# Mutating a nanobody against a GFA family protein

The target, a GFA family protein from Pseudomonadota: MKIRHAACNCGRLRLSTHAEPTRISICHCLACQQRTGSAFGIQARFAEADVQVEGQSTEYLRIAESGDAVRYGFCPICGSTLFYRLLGVPGTISVPVGGFADPDFPAPTVSIYEEHRHRWLVLPDGIQHEY

The starting nanobody: EVQLVESGGGLVQPGGSLRLSCAASDYDSDDYDNGWYRQAPGKGREFVAAIILDDRAGYADSVKGRFTISRDNSKNTVYLQMNSLRAEDTAVYYCAALKRGTSSQDYWGQGTQVTVSS

Predicted complex (target, then binder):
Amino acid sequence: MKIRHAACNCGRLRLSTHAEPTRISICHCLACQQRTGSAFGIQARFAEADVQVEGQSTEYLRIAESGDAVRYGFCPICGSTLFYRLLGVPGTISVPVGGFADPDFPAPTVSIYEEHRHRWLVLPDGIQHEY
Amino acid sequence: EVQLVESGGGLVQPGGSLRLSCAASDYDSDDYDNGWYRQAPGKGREFVAAIILDDRAGYADSVKGRFTISRDNSKNTVYLQMNSLRAEDTAVYYCAALKRGTSSQDYWGQGTQVTVSS
Repeated sequence: MKIRHAACNCGRLRLSTHAEPTRISICHCLACQQRTGSAFGIQARFAEADVQVEGQSTEYLRIAESGDAVRYGFCPICGSTLFYRLLGVPGTISVPVGGFADPDFPAPTVSIYEEHRHRWLVLPDGIQHEY
Repeated sequence: EVQLVESGGGLVQPGGSLRLSCAASDYDSDDYDNGWYRQAPGKGREFVAAIILDDRAGYADSVKGRFTISRDNSKNTVYLQMNSLRAEDTAVYYCAALKRGTSSQDYWGQGTQVTVSS
């Protein structure tokens, strides 16, 4: 059985899953850019029941302009965001792919909110585009 | 430990209104955001509404435009105004204190029943 592990930079907050993600997306929205300090966020969605989280998280509740509530979980020591939940989409958890620290992690298949994409950024051929 | 007590549930006809209240004790409002969740028979607990700093609020799609969350920090009380109620809103409603910053854990009330039926 293949088990994947993700952790914050210092290792105190961590998670494991035996499942494959149901969706892997590149998100160009400004909130994902601010959260990551990068040009985009990339995250894998899982059924929450398939993910075990260990360690202490600090959590931050953000309300999007749409009124959607998003709750981030990050390490109180090193600050890495290891997971978040869309509170209006029950039963799911999203994991920023960088937490797996695995360059062979499966590639994203969808790109969203491209109106905020940095102009220099080129996406893989064949990716699905959702604006 | 934080304790949350919901009140204001009851039986109401479709199209009617109810206002839920949640009284918090042993509670520092600086350490928590607030929310309402609900659980229908045979279903998992689902998010209804949350209110954060500066009283910005978020809602599940199923309740947007019908429900309003608010709070009065001077009374340590959170409210949920529910208008235009539908049979699908029937559930036990739970008040939540959602940890913020270095707070140790979330806290939940015992719930209040809302029943919408003819």

The site spans target strands and neighbouring loops, offering hydrophobic L61, I63, A69 and L87, acidic E59 and D68, and basic R71. Each chain is numbered sequentially, without an antibody numbering scheme.

All structures and binding effects here are inferred by computation, not observed. Each mutant is built on the best design so far, the incumbent, and compared with it.

## R56Q

Binder R56, in CDR2, only grazes target I63. Would R56Q tighten or loosen the grip on the target?

Prediction: Tighten it. Glutamine packs against I63, perhaps because a shorter, neutral side chain suits that hydrophobic neighbour. R56Q is carried forward.

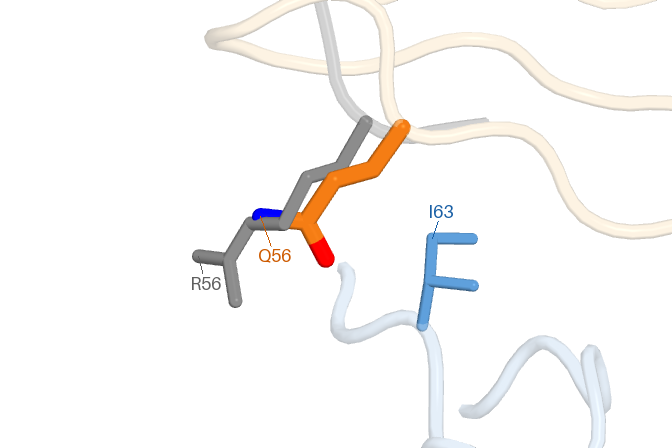
R56Q beside target I63, with the old side chain gray, the new one orange and target residues blue. These views use one predicted model apiece and draw its polar contacts as dashes; the discussion ignores those that don't recur across predictions.

## R100Y

Binder R100, in CDR3, brushes target E59. Can R100Y be regarded as beneficial for engaging the target?

Prediction: No, it is highly detrimental. The mutant has no reliable placement on the target, so there are no contacts to explain why.

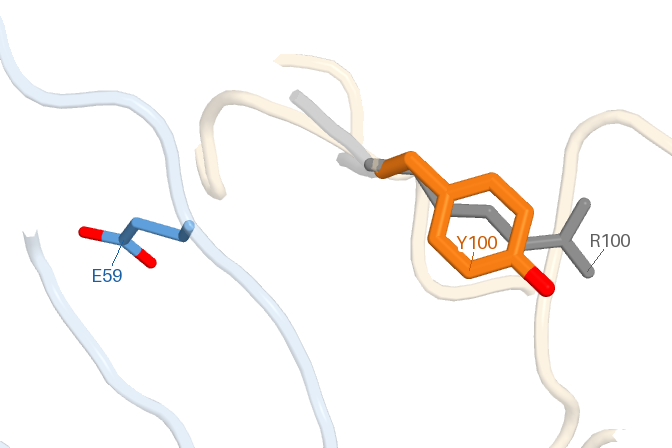
R100Y beside target E59.

## L98I

In the incumbent, CDR3 residue L98 lightly touches target L61 and R71. Is the L98I mutant the better binder?

Prediction: No, far worse. Isoleucine keeps those light contacts, but binder K99 loses its packing against target E59 and its backbone hydrogen bond to R71. Branching close to the backbone may disturb the loop.

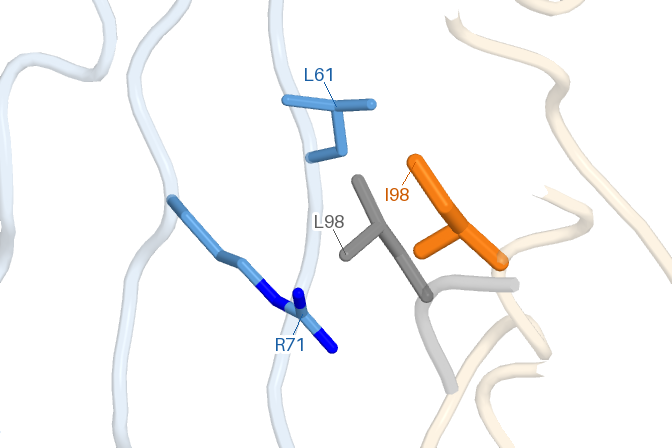
L98I with target L61 and R71.

## D33G, I52M and G58L

Binder D33, in CDR1, rests against target L61. In CDR2, I52 lies against target L61 and I63, while G58 skims target I63 and G67. After D33G, I52M and G58L, how well does the nanobody bind?

Prediction: Probably far less well than before. No convincing bound arrangement emerges, and the blame cannot be assigned to any one mutation.

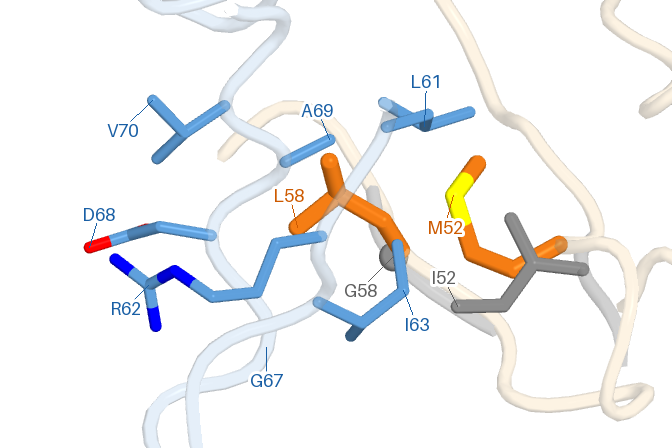
I52M and G58L overlaid on the incumbent's pose, with target L61, R62, I63 and G67 to V70.

## I52N

Binder I52 makes hydrophobic contact with target L61 and I63. Would I52N tighten or loosen the grip?

Prediction: Tighten it. Asparagine still packs against L61 and adds a hydrogen bond to its backbone, while binder A50 also settles against L61. Even a hydrophobic residue has a polar backbone, and satisfying it plausibly explains the gain. I52N joins the incumbent.

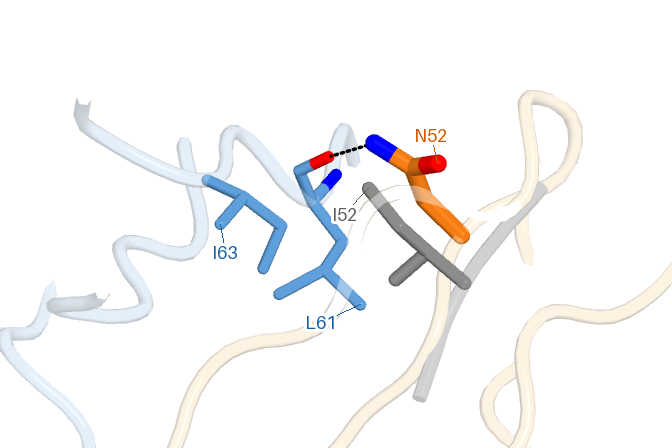
I52N with target L61 and I63.

## R100Y with N52 in place

Binder R100 now has only marginal contact with target T58 and E59. Can R100Y be considered beneficial in this setting?

Prediction: No, it is detrimental. Tyrosine packs against T58 and E59, but binder A50 loses its packing with target L61. Accommodating the ring may shift the nanobody at a cost elsewhere.

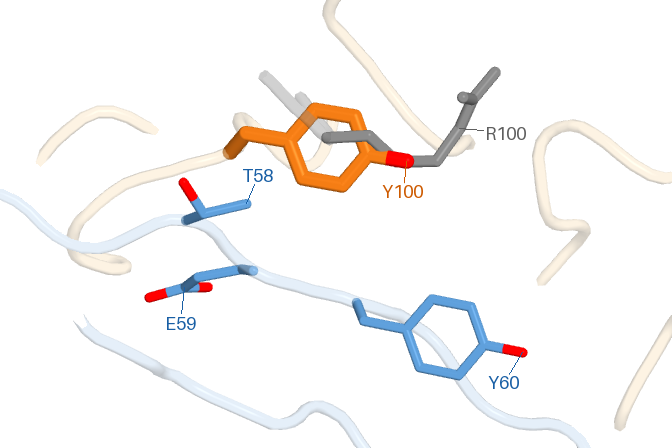
R100Y with target T58, E59 and Y60.

## R100N

The incumbent keeps R100, just within reach of target T58 and E59. Is the R100N mutant the better binder?

Prediction: No, comparable. Asparagine touches the same residues just as lightly, suggesting that the positive charge contributes little here. R100 stays.

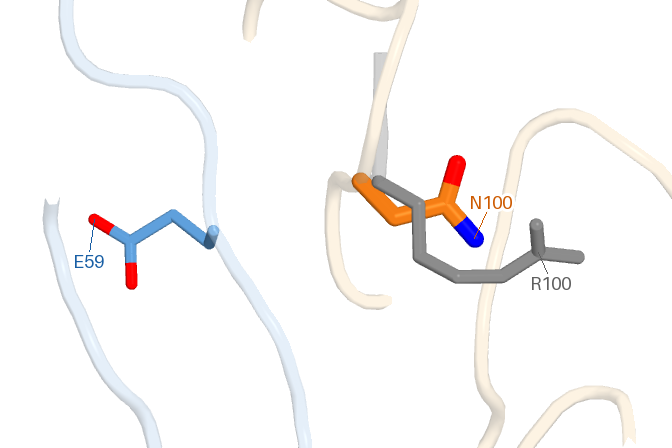
R100N beside target E59.

## L98R

Binder L98 now leans against target R71. After L98R, how well does the nanobody bind?

Prediction: Probably less well than before. Arginine forms a salt bridge with target E59 and still packs against R71, but brings like charges together. R71 loses its salt bridge with binder D106 and its hydrogen bond to the backbone of binder K99, and binder A50 stops packing against target L61. These costs seem to outweigh the new bridge.

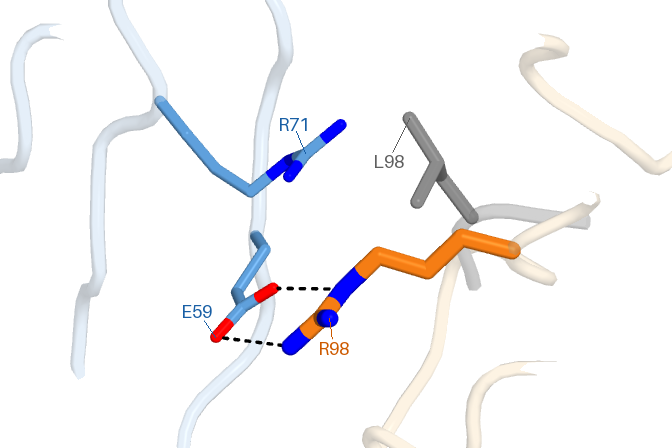
L98R with target E59 and R71.

## A57G, K99R and T102S

Binder A57, in CDR2, grazes target I63 and G67. In CDR3, the backbones of K99 and T102 hydrogen-bond to target R71 and Q56, respectively. Would A57G, K99R and T102S together tighten or loosen the grip?

Prediction: Tighten it. R99 keeps the backbone bond to R71, despite their neighbouring positive charges. It also packs and forms a salt bridge with target E59, and hydrogen-bonds to the backbone and side chain of target S57. Binder G57 only brushes target I63, and S102 only brushes target Q56.

Arginine's broad, hydrogen-donating tip is a plausible source of the gain, but no mutant isolates it. All three mutations enter the incumbent.

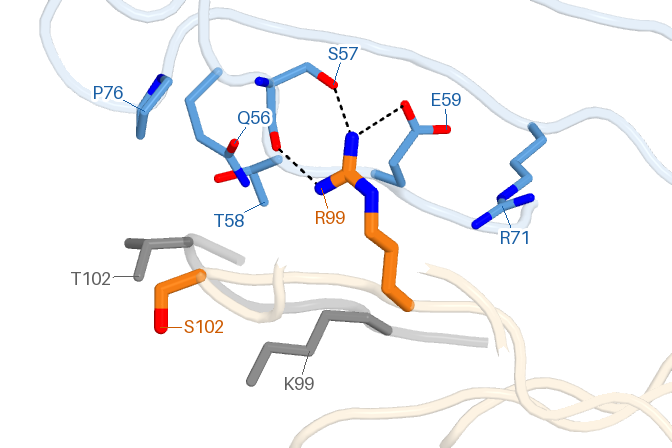
K99R and T102S with target Q56, S57, T58, E59, R71 and P76.

## R100H

Binder R100 now shares a backbone-to-backbone hydrogen bond with target E59. Can R100H be regarded as beneficial for engagement?

Prediction: No, it is detrimental. Histidine hardly reaches E59, and the bond is gone. A side chain can apparently matter through how it positions its own backbone.

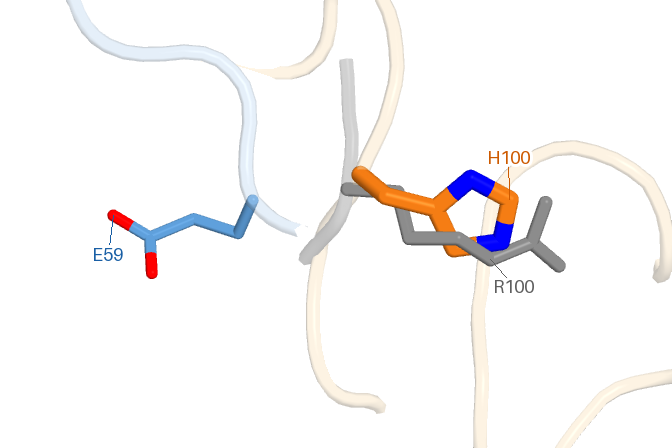
R100H beside target E59.

## D33Y, Y59F and R99F

Binder D33 sits against target L61, CDR2 residue Y59 pairs backbones with target G67, and binder R99 engages target S57, E59 and R71. Is the mutant with D33Y, Y59F and R99F the better binder?

Prediction: No, far worse. Y33 hydrogen-bonds to the backbones of target E59 and L61 and packs against target Y60 and L61, while F59 keeps its backbone bond. Binder F47 gains contact with target G88, and S102 pairs backbones with target S57.

However, F99 retains only its backbone bond to R71, and binder L98 no longer packs there. Losing the arginine's polar network may outweigh the gains, though the mutations' effects are entangled.

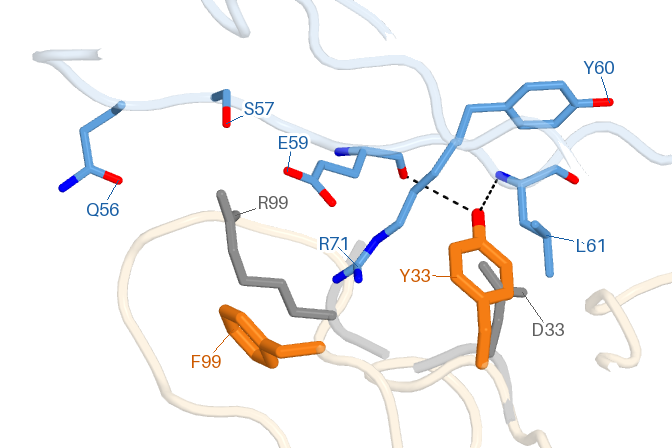
R99F and D33Y with target Q56, S57, E59, Y60, L61 and R71.

## G58P

Binder G58 makes faint contact with target I63 and G67. After G58P, how well does the nanobody bind?

Prediction: Probably far less well than before. The mutant cannot be placed with confidence. Proline adds bulk and restricts the backbone, and either could upset a position suited to glycine.

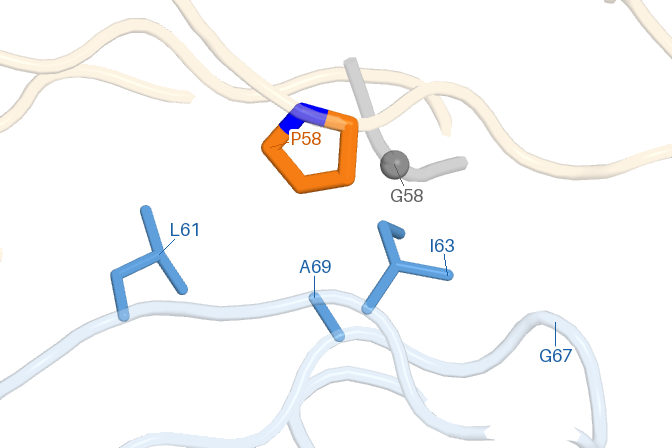
G58P with target L61, I63, G67 and A69.

## Y59F

Binder Y59 holds target G67 through a hydrogen bond between backbones. Would Y59F alone tighten or loosen the grip?

Prediction: Neither, likely. The bond persists, as it does not involve the hydroxyl. This points to D33Y, R99F or the combination as the source of the earlier predicted loss. The incumbent keeps Y59.

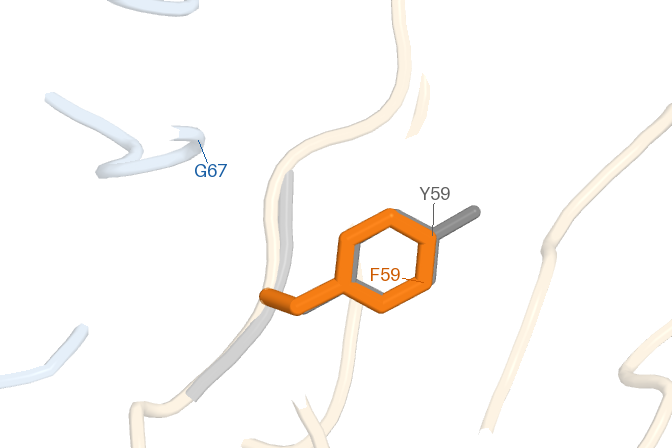
Y59F beside target G67.

## G57F

Binder G57 skims target I63. Can G57F be considered beneficial for engaging the target?

Prediction: No, it is detrimental. Phenylalanine only grazes target I63 and G67, while binder K64 loses its packing against G67. The ring seems to add bulk without finding a surface to cover.

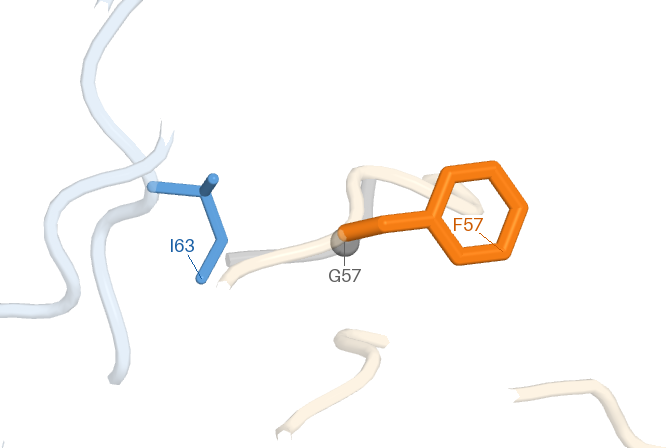
G57F beside target I63.

## L98D

Binder L98 lies against the positively charged target R71. Is the L98D mutant the better binder?

Prediction: No, worse. Aspartate keeps the packing and adds a salt bridge with R71, but binder R99 loses its hydrogen bonds to target S57 and its bridge with target E59. Every replacement for L98 costs residue 99 some contacts, which suggests that leucine helps position its neighbour.

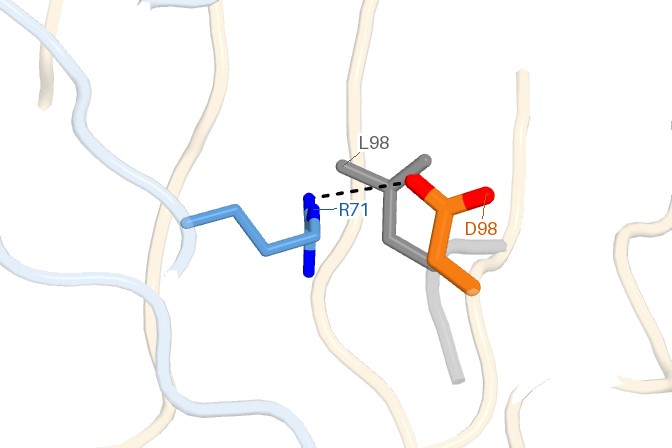
L98D beside target R71.

## D33I

Binder D33 rests on the hydrophobic target L61. After D33I, how well does the nanobody bind?

Prediction: Probably far less well than before. No dependable model of the complex emerges. The known contact does not explain this, since isoleucine would seem a natural partner for leucine.

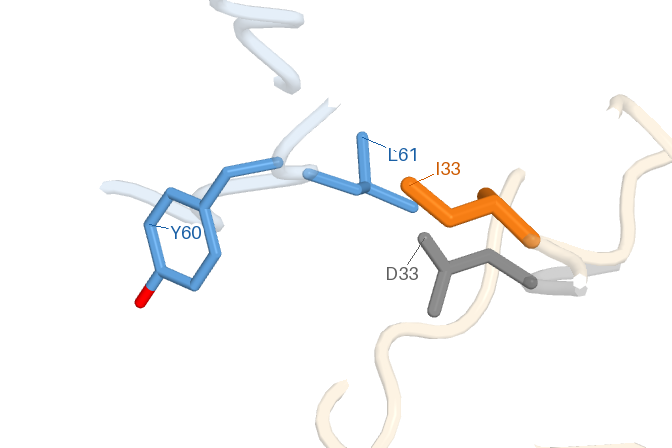
D33I overlaid on the incumbent's pose, with target Y60 and L61.

## G58N

Binder G58 sits just within reach of target I63 and G67. Would G58N tighten or loosen the grip?

Prediction: Loosen it, greatly. As with proline, and with the combination containing leucine, no trustworthy placement is found. The position may lack room for a side chain, or need a backbone shape that glycine adopts most easily.

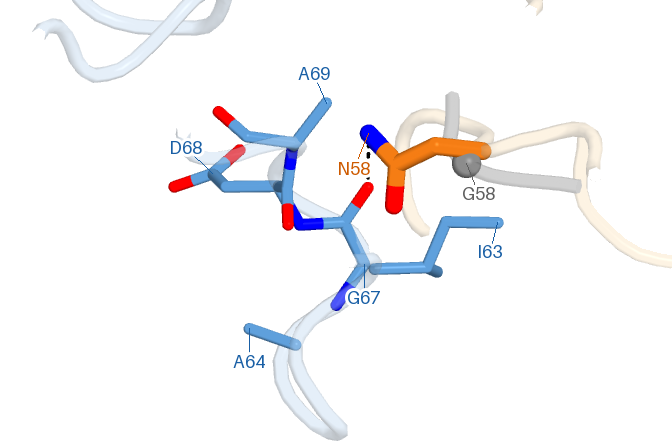
G58N with target I63, A64, G67, D68 and A69.

## A50P, I51Y and R100L

In the binder's CDR2, A50 packs against target L61 and I51 brushes it, while in CDR3, R100 pairs backbones with target E59. Can A50P, I51Y and R100L together be regarded as beneficial?

Prediction: No, they are highly detrimental. The bound arrangement becomes uncertain. Proline or the bulky tyrosine could distort CDR2, but none of these mutations is tested alone.

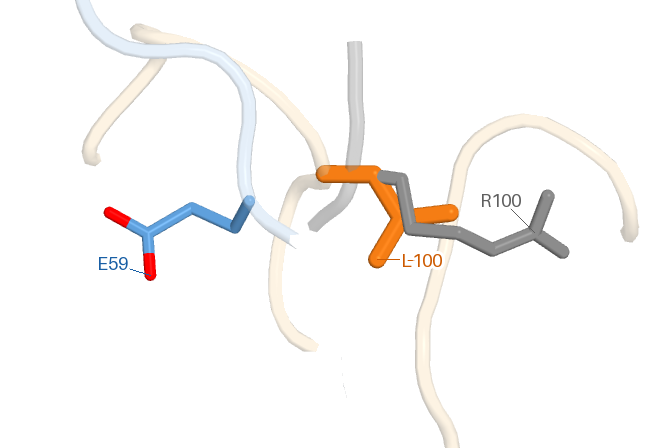
R100L overlaid on the incumbent's pose, beside target E59.

## The final design: I52N, R56Q, A57G, K99R and T102S

The best design overall is the last incumbent: EVQLVESGGGLVQPGGSLRLSCAASDYDSDDYDNGWYRQAPGKGREFVAAINLDDQGGYADSVKGRFTISRDNSKNTVYLQMNSLRAEDTAVYYCAALRRGSSSQDYWGQGTQVTVSS

It is predicted to bind far better than the starting nanobody, and its interface is modelled with moderate confidence.

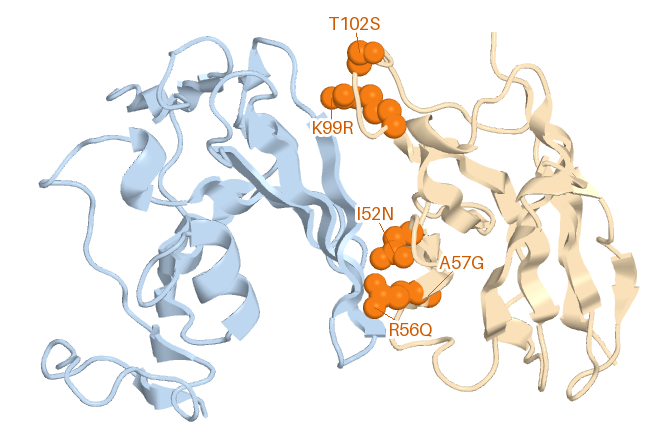
The final complex, with the target pale blue, the binder pale orange and side chains that differ from the start as orange spheres.

## What this target wants from a binder

Around target L61 and I63, the predictions favor neutral amides that can also pack: binder N52, which reaches the L61 backbone, and binder Q56, against I63. Binder D33 and A50 complete the packing around L61.

Along target S57, E59 and R71, they favor leucine at binder position 98 beside a long, positive hydrogen-bond donor at 99, although R99's predicted gain comes only in company with G57 and S102. Binder R100 pairs with the E59 backbone, and D106 supplies an acidic partner for R71.

The binder's framework contributes too, though no mutation tests it: F47 covers target A69 and L87, and K64 bridges to target D68. Binder position 59 bonds to target G67 through its backbone and accepts tyrosine or phenylalanine.

The predictions argue against replacing binder G58 or L98, against isoleucine at 33, and against aromatic rings at 57 or 100. Above all, they favor new contacts that leave the rest of the interface intact.